# Shaping a nanobody against a LuxR-related regulator

The target is a LuxR C-terminal-related transcriptional regulator from Neptuniibacter sp., possibly a single domain of it. The binder is a nanobody, numbered sequentially along its chain. Every structure and outcome here is a computed prediction, and none comes from an assay.

Target sequence: MPSKKVDQLTERQKTVLEGIVQGKSFYVIGCDLGISEAGVRDHMDRIYKRIGVNNRTAAAVAYLKHLNPGMKTRAIGM

Starting nanobody: QVQLAESGGGLVQPGGSLRLSCSASGGTSSILLMGWYRQAPGKQRELVASIIVGISAITNYADSVKGRFTISRDNVEKRVYLEMNNLKPEDTAVYYCNALTSRGNYWGQGTQVTVSS

The predicted pose of the binder on its target:
């Protein structure tokens, strides 16, 4: 369950995911963190492997469920 | 910290409509999700509707309000709205605005909605 694996992420990786939930581009996240867009992509690849997802929307949902256990989500129109 | 302010509650007749508004201030850049909960006398607080702040417009509604209530947001001002249509006496409750951040949940003081003839 991806939401249960979020505890294995570093604080930097959680900060990247917060930016993803907020709809920020990798470029903007990189600017916020003082790293390149490629650096953000590298972080995202590691996040995907660590929590067992393959896209940023699934990662964002896993993070939100981690923060709010019992949350039900349905992708509507997306 | 995040501060939330609700407005728009009141007394309406069954079948009527209300629009609730919630504005967020303070550390709003940390907000991930906003929404509305309600608590009727003698009942537990329950989710009414929620919306993700940034990525894709993902909304969630309690079954009892689907088709009657609509949550929306204004990302520029960090506001959320709840359009409540076809109100029923069982919708009577205190409605609370909620913001979820990585550091926890923040709550408004609540606004009373009363549906009665």
């Amino acid at each position: 369950m991806p939401s249960k694996k979020v505890d294995q992420l570093t604080e930097r990786q959680k900060t990247v995911l917060e930016g993803i939930v907020q709809g920020k581009s990798f470029y903007v996240i990189g600017c916020d963190l003082g790293i390149s867009e490629a650096g953000v992509r590298d972080h995202m690849d590691r996040i995907y492997k660590r929590i067992g997802v393959n896209n940023r929307t699934a990662a964002a949902v896993a993070y939100l469920k981690h923060l709010n256990p019992g949350m039900k989500t349905r992708a509507i129109g997306m | 910290q995040v501060q939330l302010a609700e407005s728009g509650g009141g007394l309406v007749q069954p079948g009527g409509s209300l629009r609730l508004s919630c504005s967020a201030s303070g550390g709003t850049s940390s907000i991930l999700l906003m929404g509305w909960y309600r608590q009727a006398p003698g009942k537990q607080r329950e989710l009414v509707a929620s919306i993700i702040v940034g990525i894709s417009a993902i909304t969630n509604y309690a079954d009892s309000v689907k088709g009657r209530f609509t949550i929306s947001r204004d990302n520029v001002e960090k506001r959320v709205y709840l359009e409540m249509n076809n109100l029923k006496p069982e919708d009577t409750a205190v409605y609370y605005c909620n913001a979820l951040t990585s550091r926890g949940n923040y709550w408004g003081q609540g606004t009373q909605v009363t549906v009665s003839s």

The site is largely helical. Initially, binder L32 in CDR1 lies against target E18, V21, Q22 and L64, and binder I52 in CDR2 also meets L64. Binder S29, N60 and S102 hydrogen-bond to target Q22, K72 and E18, respectively. Each trial modifies the running best, beginning with this design.

## 1. G54->A

Binder G54, in CDR2, grazes target V21, Q22 and G23. Is G54->A expected to increase affinity?

No, a decrease is expected, and the starting design stays. The variant has no reliable pose. Perhaps even a methyl group crowds this spot, or the loop needs glycine's backbone freedom.

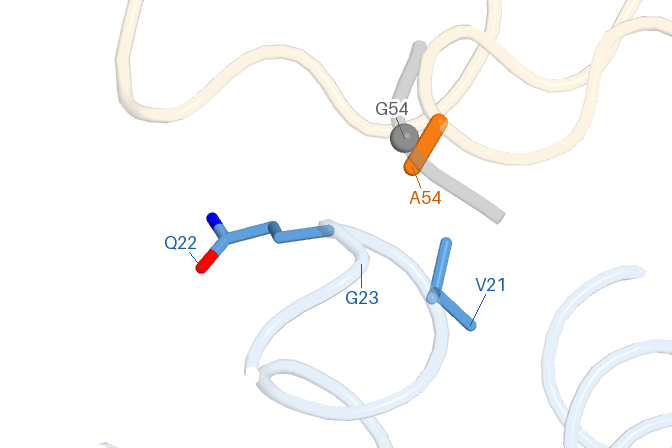
G54->A beside target V21, Q22 and G23, with the old side chain gray, the new one orange and target residues blue. The close-ups each come from a single predicted structure, whose polar contacts are dashed; only those that persist from model to model count as bonds in the text.

## 2. L33->Q and I58->L

Binder L33, in CDR1, brushes target M71, while I58, in CDR2, has no lasting contact. Do L33->Q and I58->L together loosen the predicted hold?

No, the modelled hold becomes firmer, and both are kept. Binder Q33 brushes target L64, and L58 brushes target T57 and V61. As the pose shifts, binder Y37 meets target M71, binder N105 hydrogen-bonds to target N68, and binder G54 forms a backbone hydrogen bond with target V21. Binder K66 also leaves the like-charged target R74. The reseating may explain the gain, but neither replacement can be credited alone.

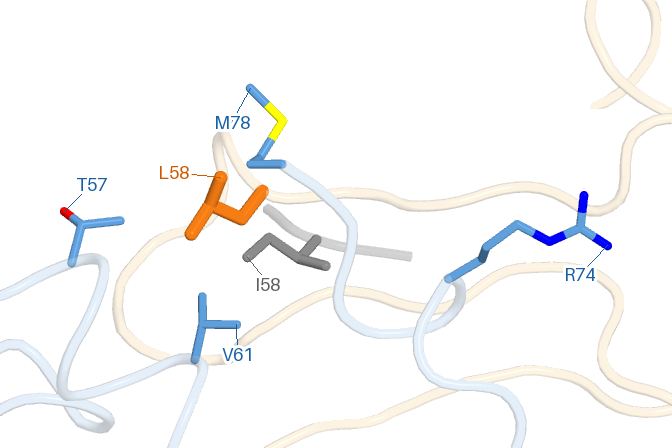
I58->L with target T57, V61, R74 and M78.

## 3. I52->L

Binder I52 rests against target L64. Is I52->L predicted to strengthen or weaken binding?

It is predicted to weaken binding greatly and is set aside. No dependable pose emerges. Leucine is similarly hydrophobic but branches farther from the backbone, a shape this version of CDR2 may not accommodate.

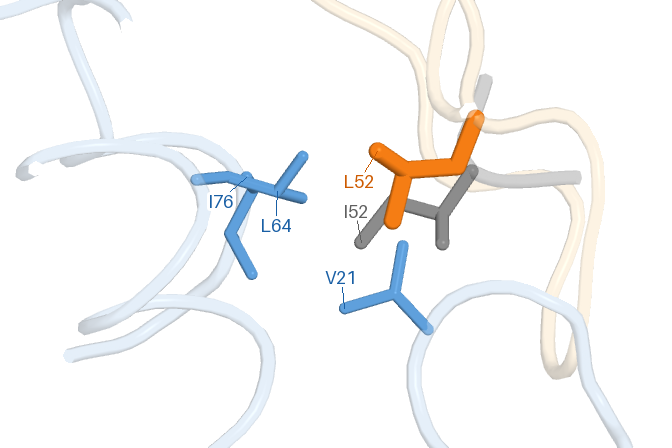
I52->L with target V21, L64 and I76.

## 4. S56->G

Binder S56, in CDR2, makes no consistent target contact. Does S56->G impair predicted binding?

No, predicted binding stays about the same, and the running best is unchanged. G56 also stays clear of the target. Neighboring binder I55 gains a backbone hydrogen bond to target V21 and contacts with target R56 and T57, yet these bring no net benefit.

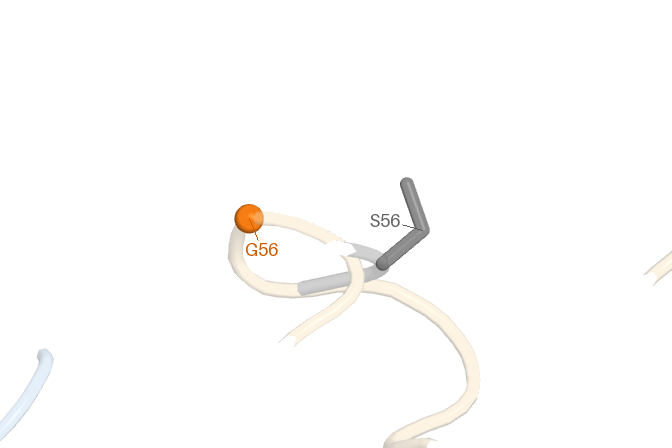
S56->G, with the earlier binder overlaid on the new pose and no target residue near enough to draw.

## 5. L32->Y

Binder L32 nestles among target E18, V21, Q22 and L64. Does L32->Y hurt or help modelled binding?

It hurts modelled binding badly, so leucine stays. The variant cannot be placed with confidence. A broad aromatic ring probably fits poorly where a compact aliphatic side chain touches both helices.

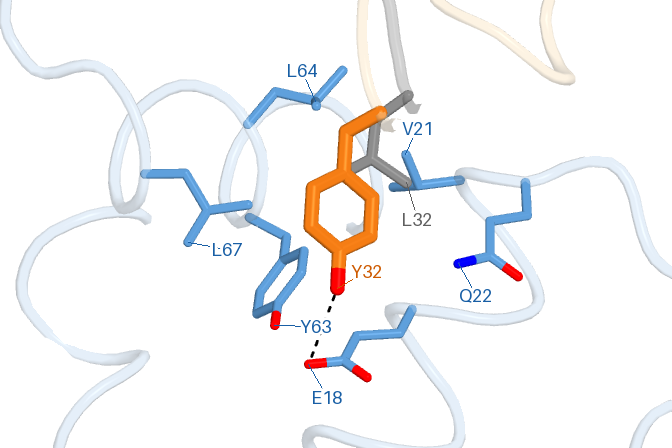
L32->Y with target E18, V21, Q22, Y63, L64 and L67.

## 6. G54->R

Binder G54 now shares a backbone hydrogen bond with target V21. What happens to predicted affinity with G54->R?

Predicted affinity falls sharply, and the replacement is dropped. No convincing pose remains. With the two backbones so close, there is probably little room for arginine.

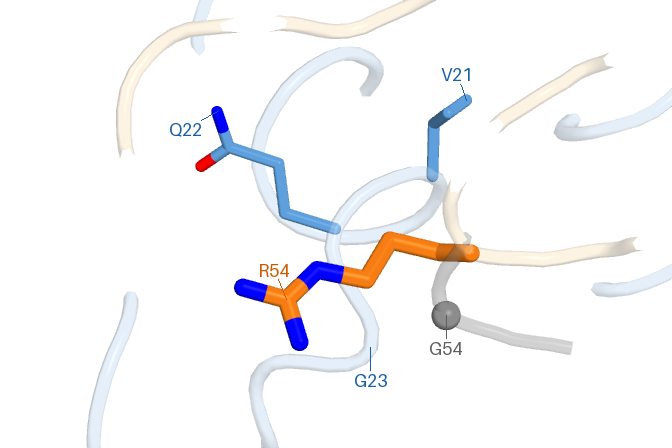
G54->R with target V21, Q22 and G23.

## 7. G54->E

The same binder glycine, bonded to target V21, can instead take a negative charge. Is G54->E expected to increase affinity?

No, a large decrease is expected, again without a reliable pose, and glycine stays. Since neutral, positive and negative side chains all lose, space or backbone geometry likely matters more than charge.

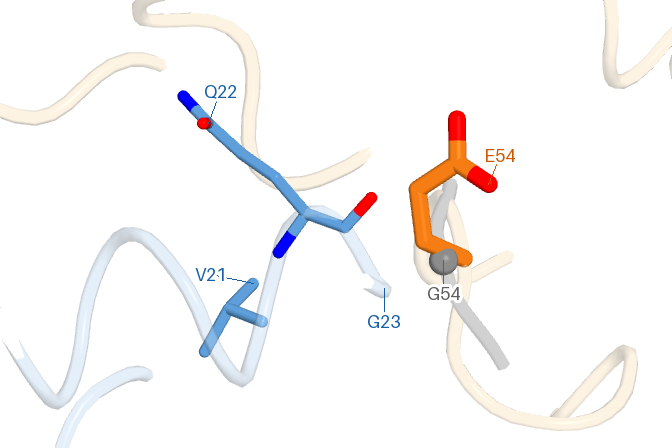
G54->E with target V21, Q22 and G23.

## 8. S30->Y, G54->T and L100->E

Binder S30, in CDR1, skims target Q22, G54 bonds to target V21, and L100, in CDR3, leans on target L67 and N68. Do S30->Y, G54->T and L100->E reduce the predicted hold?

Yes, the modelled hold is greatly reduced, and none is kept. The pose becomes uncertain. Losing the glycine could suffice, though a charge against hydrophobic target L67 may also cost something.

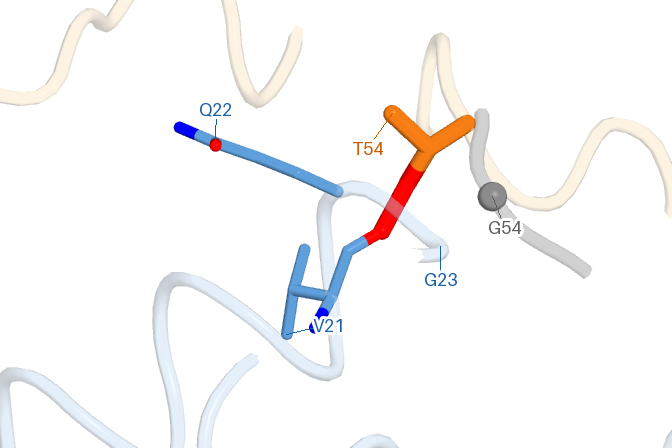
G54->T with target V21, Q22 and G23.

## 9. S30->H, L32->Q and Q33->T

In CDR1, binder S30 skims target Q22, L32 covers target E18, V21, Q22 and L64, and Q33 brushes target L64. Are S30->H, L32->Q and Q33->T predicted to strengthen or weaken binding?

They are predicted to weaken it severely and are discarded. No trustworthy pose is found. Making the well-packed L32 polar is a plausible cause, but the three effects cannot be separated.

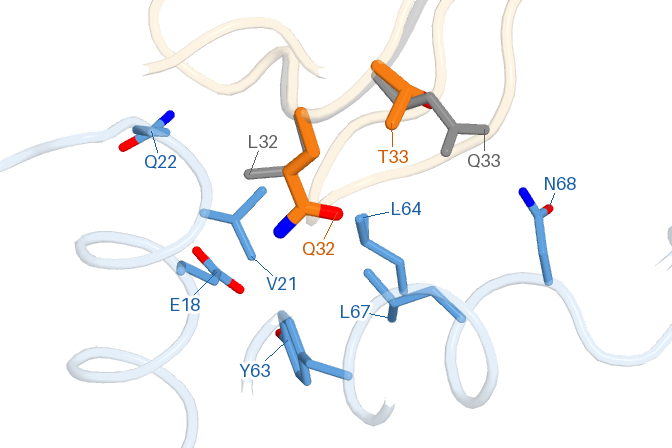
L32->Q and Q33->T, overlaid on the earlier pose, with target E18, V21, Q22, Y63, L64, L67 and N68.

## 10. I55->F

Binder I55, in CDR2, only lightly touches target I20, V21 and A60. Does I55->F impair predicted binding?

No, it improves predicted binding and joins the running best. F55 packs against all three, plus target T57. The ring likely fills a mostly hydrophobic patch that isoleucine scarcely reaches. The gain comes despite a pose shift that removes binder Y37 and W107 from target M71 and breaks the bond between binder N105 and target N68.

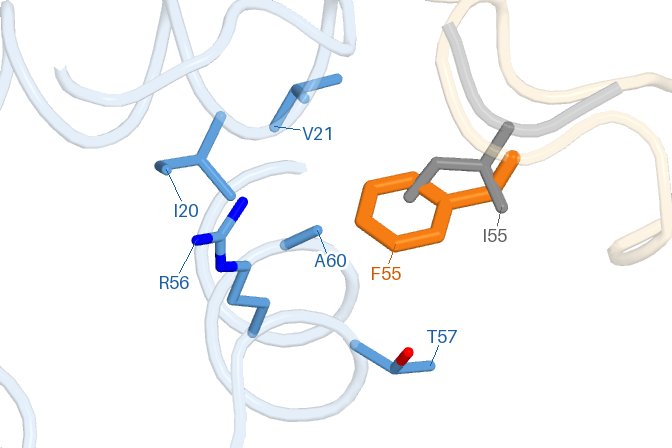
I55->F with target I20, V21, R56, T57 and A60.

## 11. I52->L and A57->G

Binder I52 still rests on target L64, while A57, also in CDR2, has no persistent contact. Do I52->L and A57->G hurt or help modelled binding?

They hurt modelled binding greatly, and neither is retained. No reliable pose results. Whatever flexibility G57 adds is apparently not enough to accommodate leucine in this design.

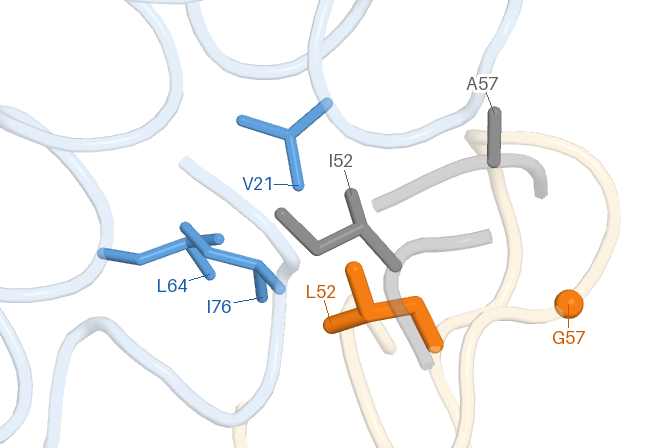
I52->L and A57->G with target V21, L64 and I76.

## 12. S102->G

Binder S102, in CDR3, hydrogen-bonds to target E18. What happens to predicted affinity with S102->G?

Predicted affinity rises, and the replacement is carried forward. G102 merely grazes target E18 and L67, so the contacts do not explain the gain. An exposed hydrogen bond competes with water and may be worth less than letting the loop relax.

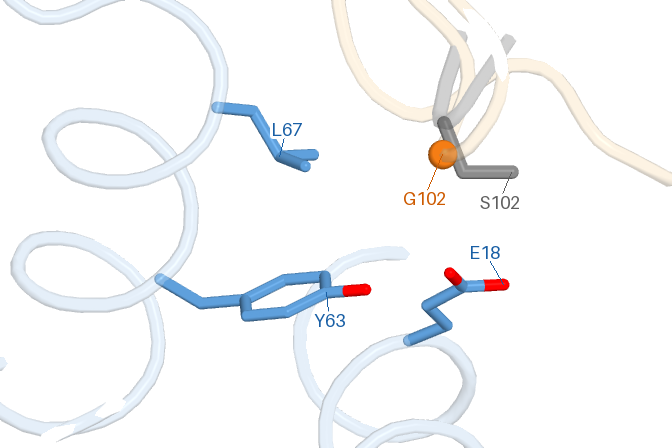
S102->G with target E18, Y63 and L67.

## 13. L32->T and V53->L

Binder L32 sits against target E18, V21, Q22, Y63 and L64, and V53, in CDR2, against target Q22. Are L32->T and V53->L expected to increase affinity?

No, a steep decrease is expected, and both are rejected. The variant lacks a credible pose. Shorter, polar threonine may leave a gap, or the larger L53 may crowd target Q22.

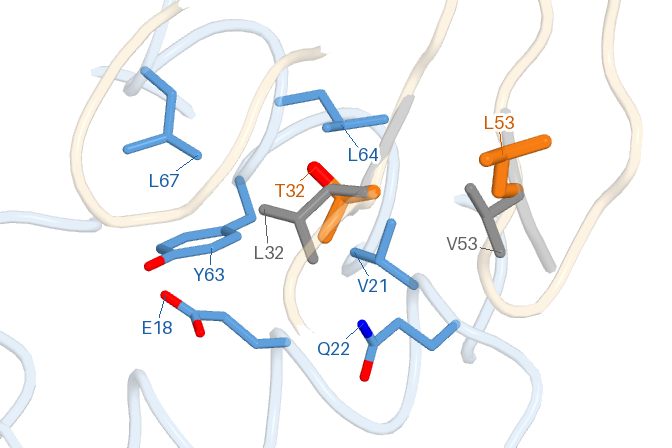
L32->T and V53->L, overlaid on the earlier pose, with target E18, V21, Q22, Y63, L64 and L67.

## 14. M34->S

Binder M34, in CDR1, has no regular contact with the target. Does M34->S loosen the predicted hold?

No, the modelled hold becomes firmer, and the serine is adopted. S34 makes no regular contact either, so the interface offers no explanation. The effect may be indirect, through how CDR1 sits on the nanobody's core.

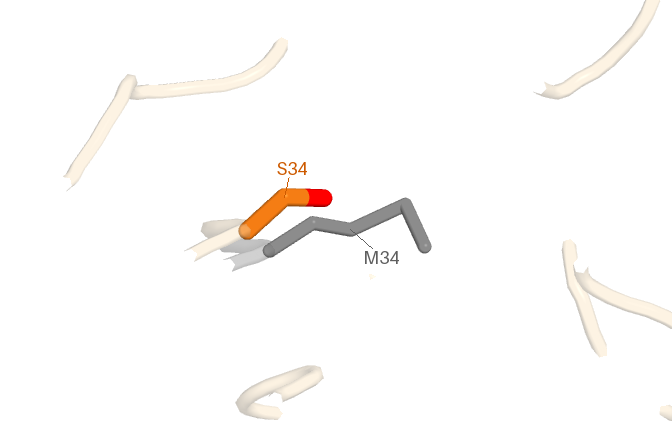
M34->S, with no target residue near enough to draw.

## 15. I52->L, S56->G and A57->G

Binder I52 contacts target L64, while S56 and A57 make no lasting contacts. Are I52->L, S56->G and A57->G together predicted to strengthen or weaken binding?

They are predicted to strengthen it, and all three enter the running best. The pose shifts, bringing binder L52, F55 and L58 onto target I76, while L52 keeps target L64. Binder G54 loses its bond to target V21, and F55 leaves target I20 and T57.

Two adjacent glycines, neither steadily touching the target, may let CDR2 bend enough to seat the leucine. However, the binder has also acquired G102 and S34 since trial 11, so S56->G cannot take sole credit for the reversal.

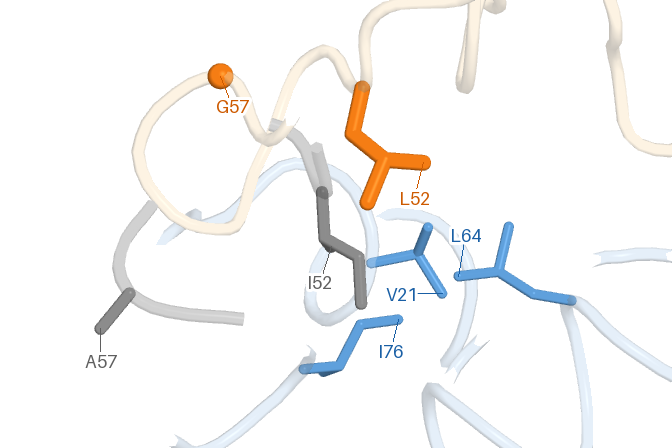
I52->L and A57->G with target V21, L64 and I76.

## 16. F55->V

Binder F55 lies against target V21, A60 and I76. Does F55->V impair predicted binding?

Yes, predicted binding is severely impaired, so phenylalanine stays. V55 only brushes target V21, and a new contact between binder N60 and target A75 does not compensate. Like isoleucine earlier, valine seems too small to span this patch.

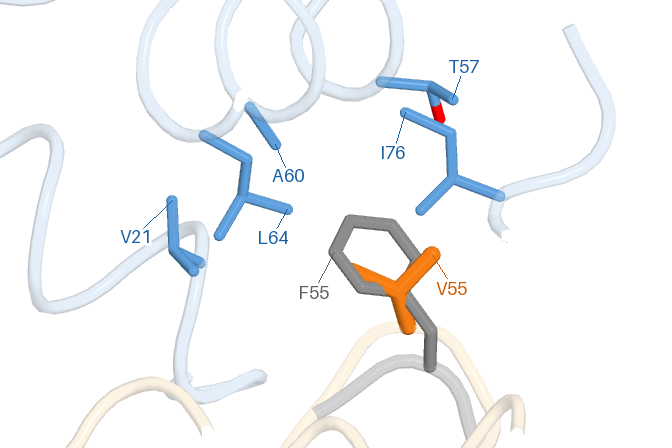
F55->V with target V21, T57, A60, L64 and I76.

## What this target wants from a binder

The best design comes from trial 15. It has a confidently modelled interface and is predicted to bind far better than the starting nanobody.

Final sequence: QVQLAESGGGLVQPGGSLRLSCSASGGTSSILQSGWYRQAPGKQRELVASILVGFGGLTNYADSVKGRFTISRDNVEKRVYLEMNNLKPEDTAVYYCNALTGRGNYWGQGTQVTVSS

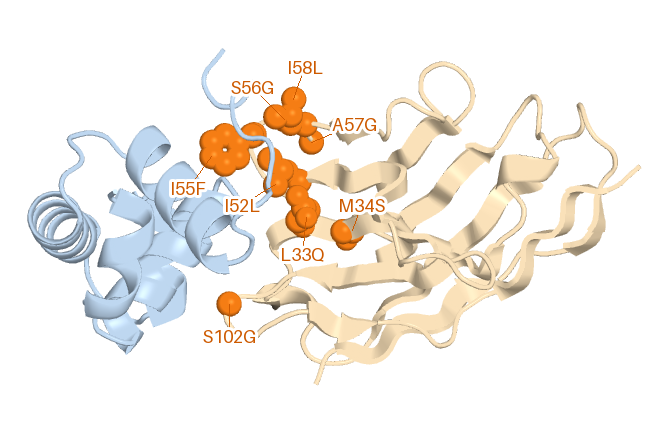
The final complex, with the target pale blue, the binder pale orange and side chains that differ from the start as orange spheres.

The predictions favor a mainly hydrophobic interface. Binder L32 covers target E18, V21, Q22 and Y63, while a large aromatic residue at binder position 55 spans target V21, A60 and I76. Binder L52 meets target L64 and I76, binder L58 meets target A75 and I76, and binder L100 meets target L67. Target Q22 supports binder V53 and hydrogen-bonds to the backbone of binder S29 and I31.

Elsewhere in the binder, the predictions favor small residues: glycine at 54 and 102, and serine at 34. Leucine at 52 is favored only in the design that also has glycines at 56 and 57. They argue against adding a side chain at 54, shrinking F55, or placing tyrosine at 32. Polar residues at 32 and a charge at 100 also look unfavorable, though these appear only alongside other replacements.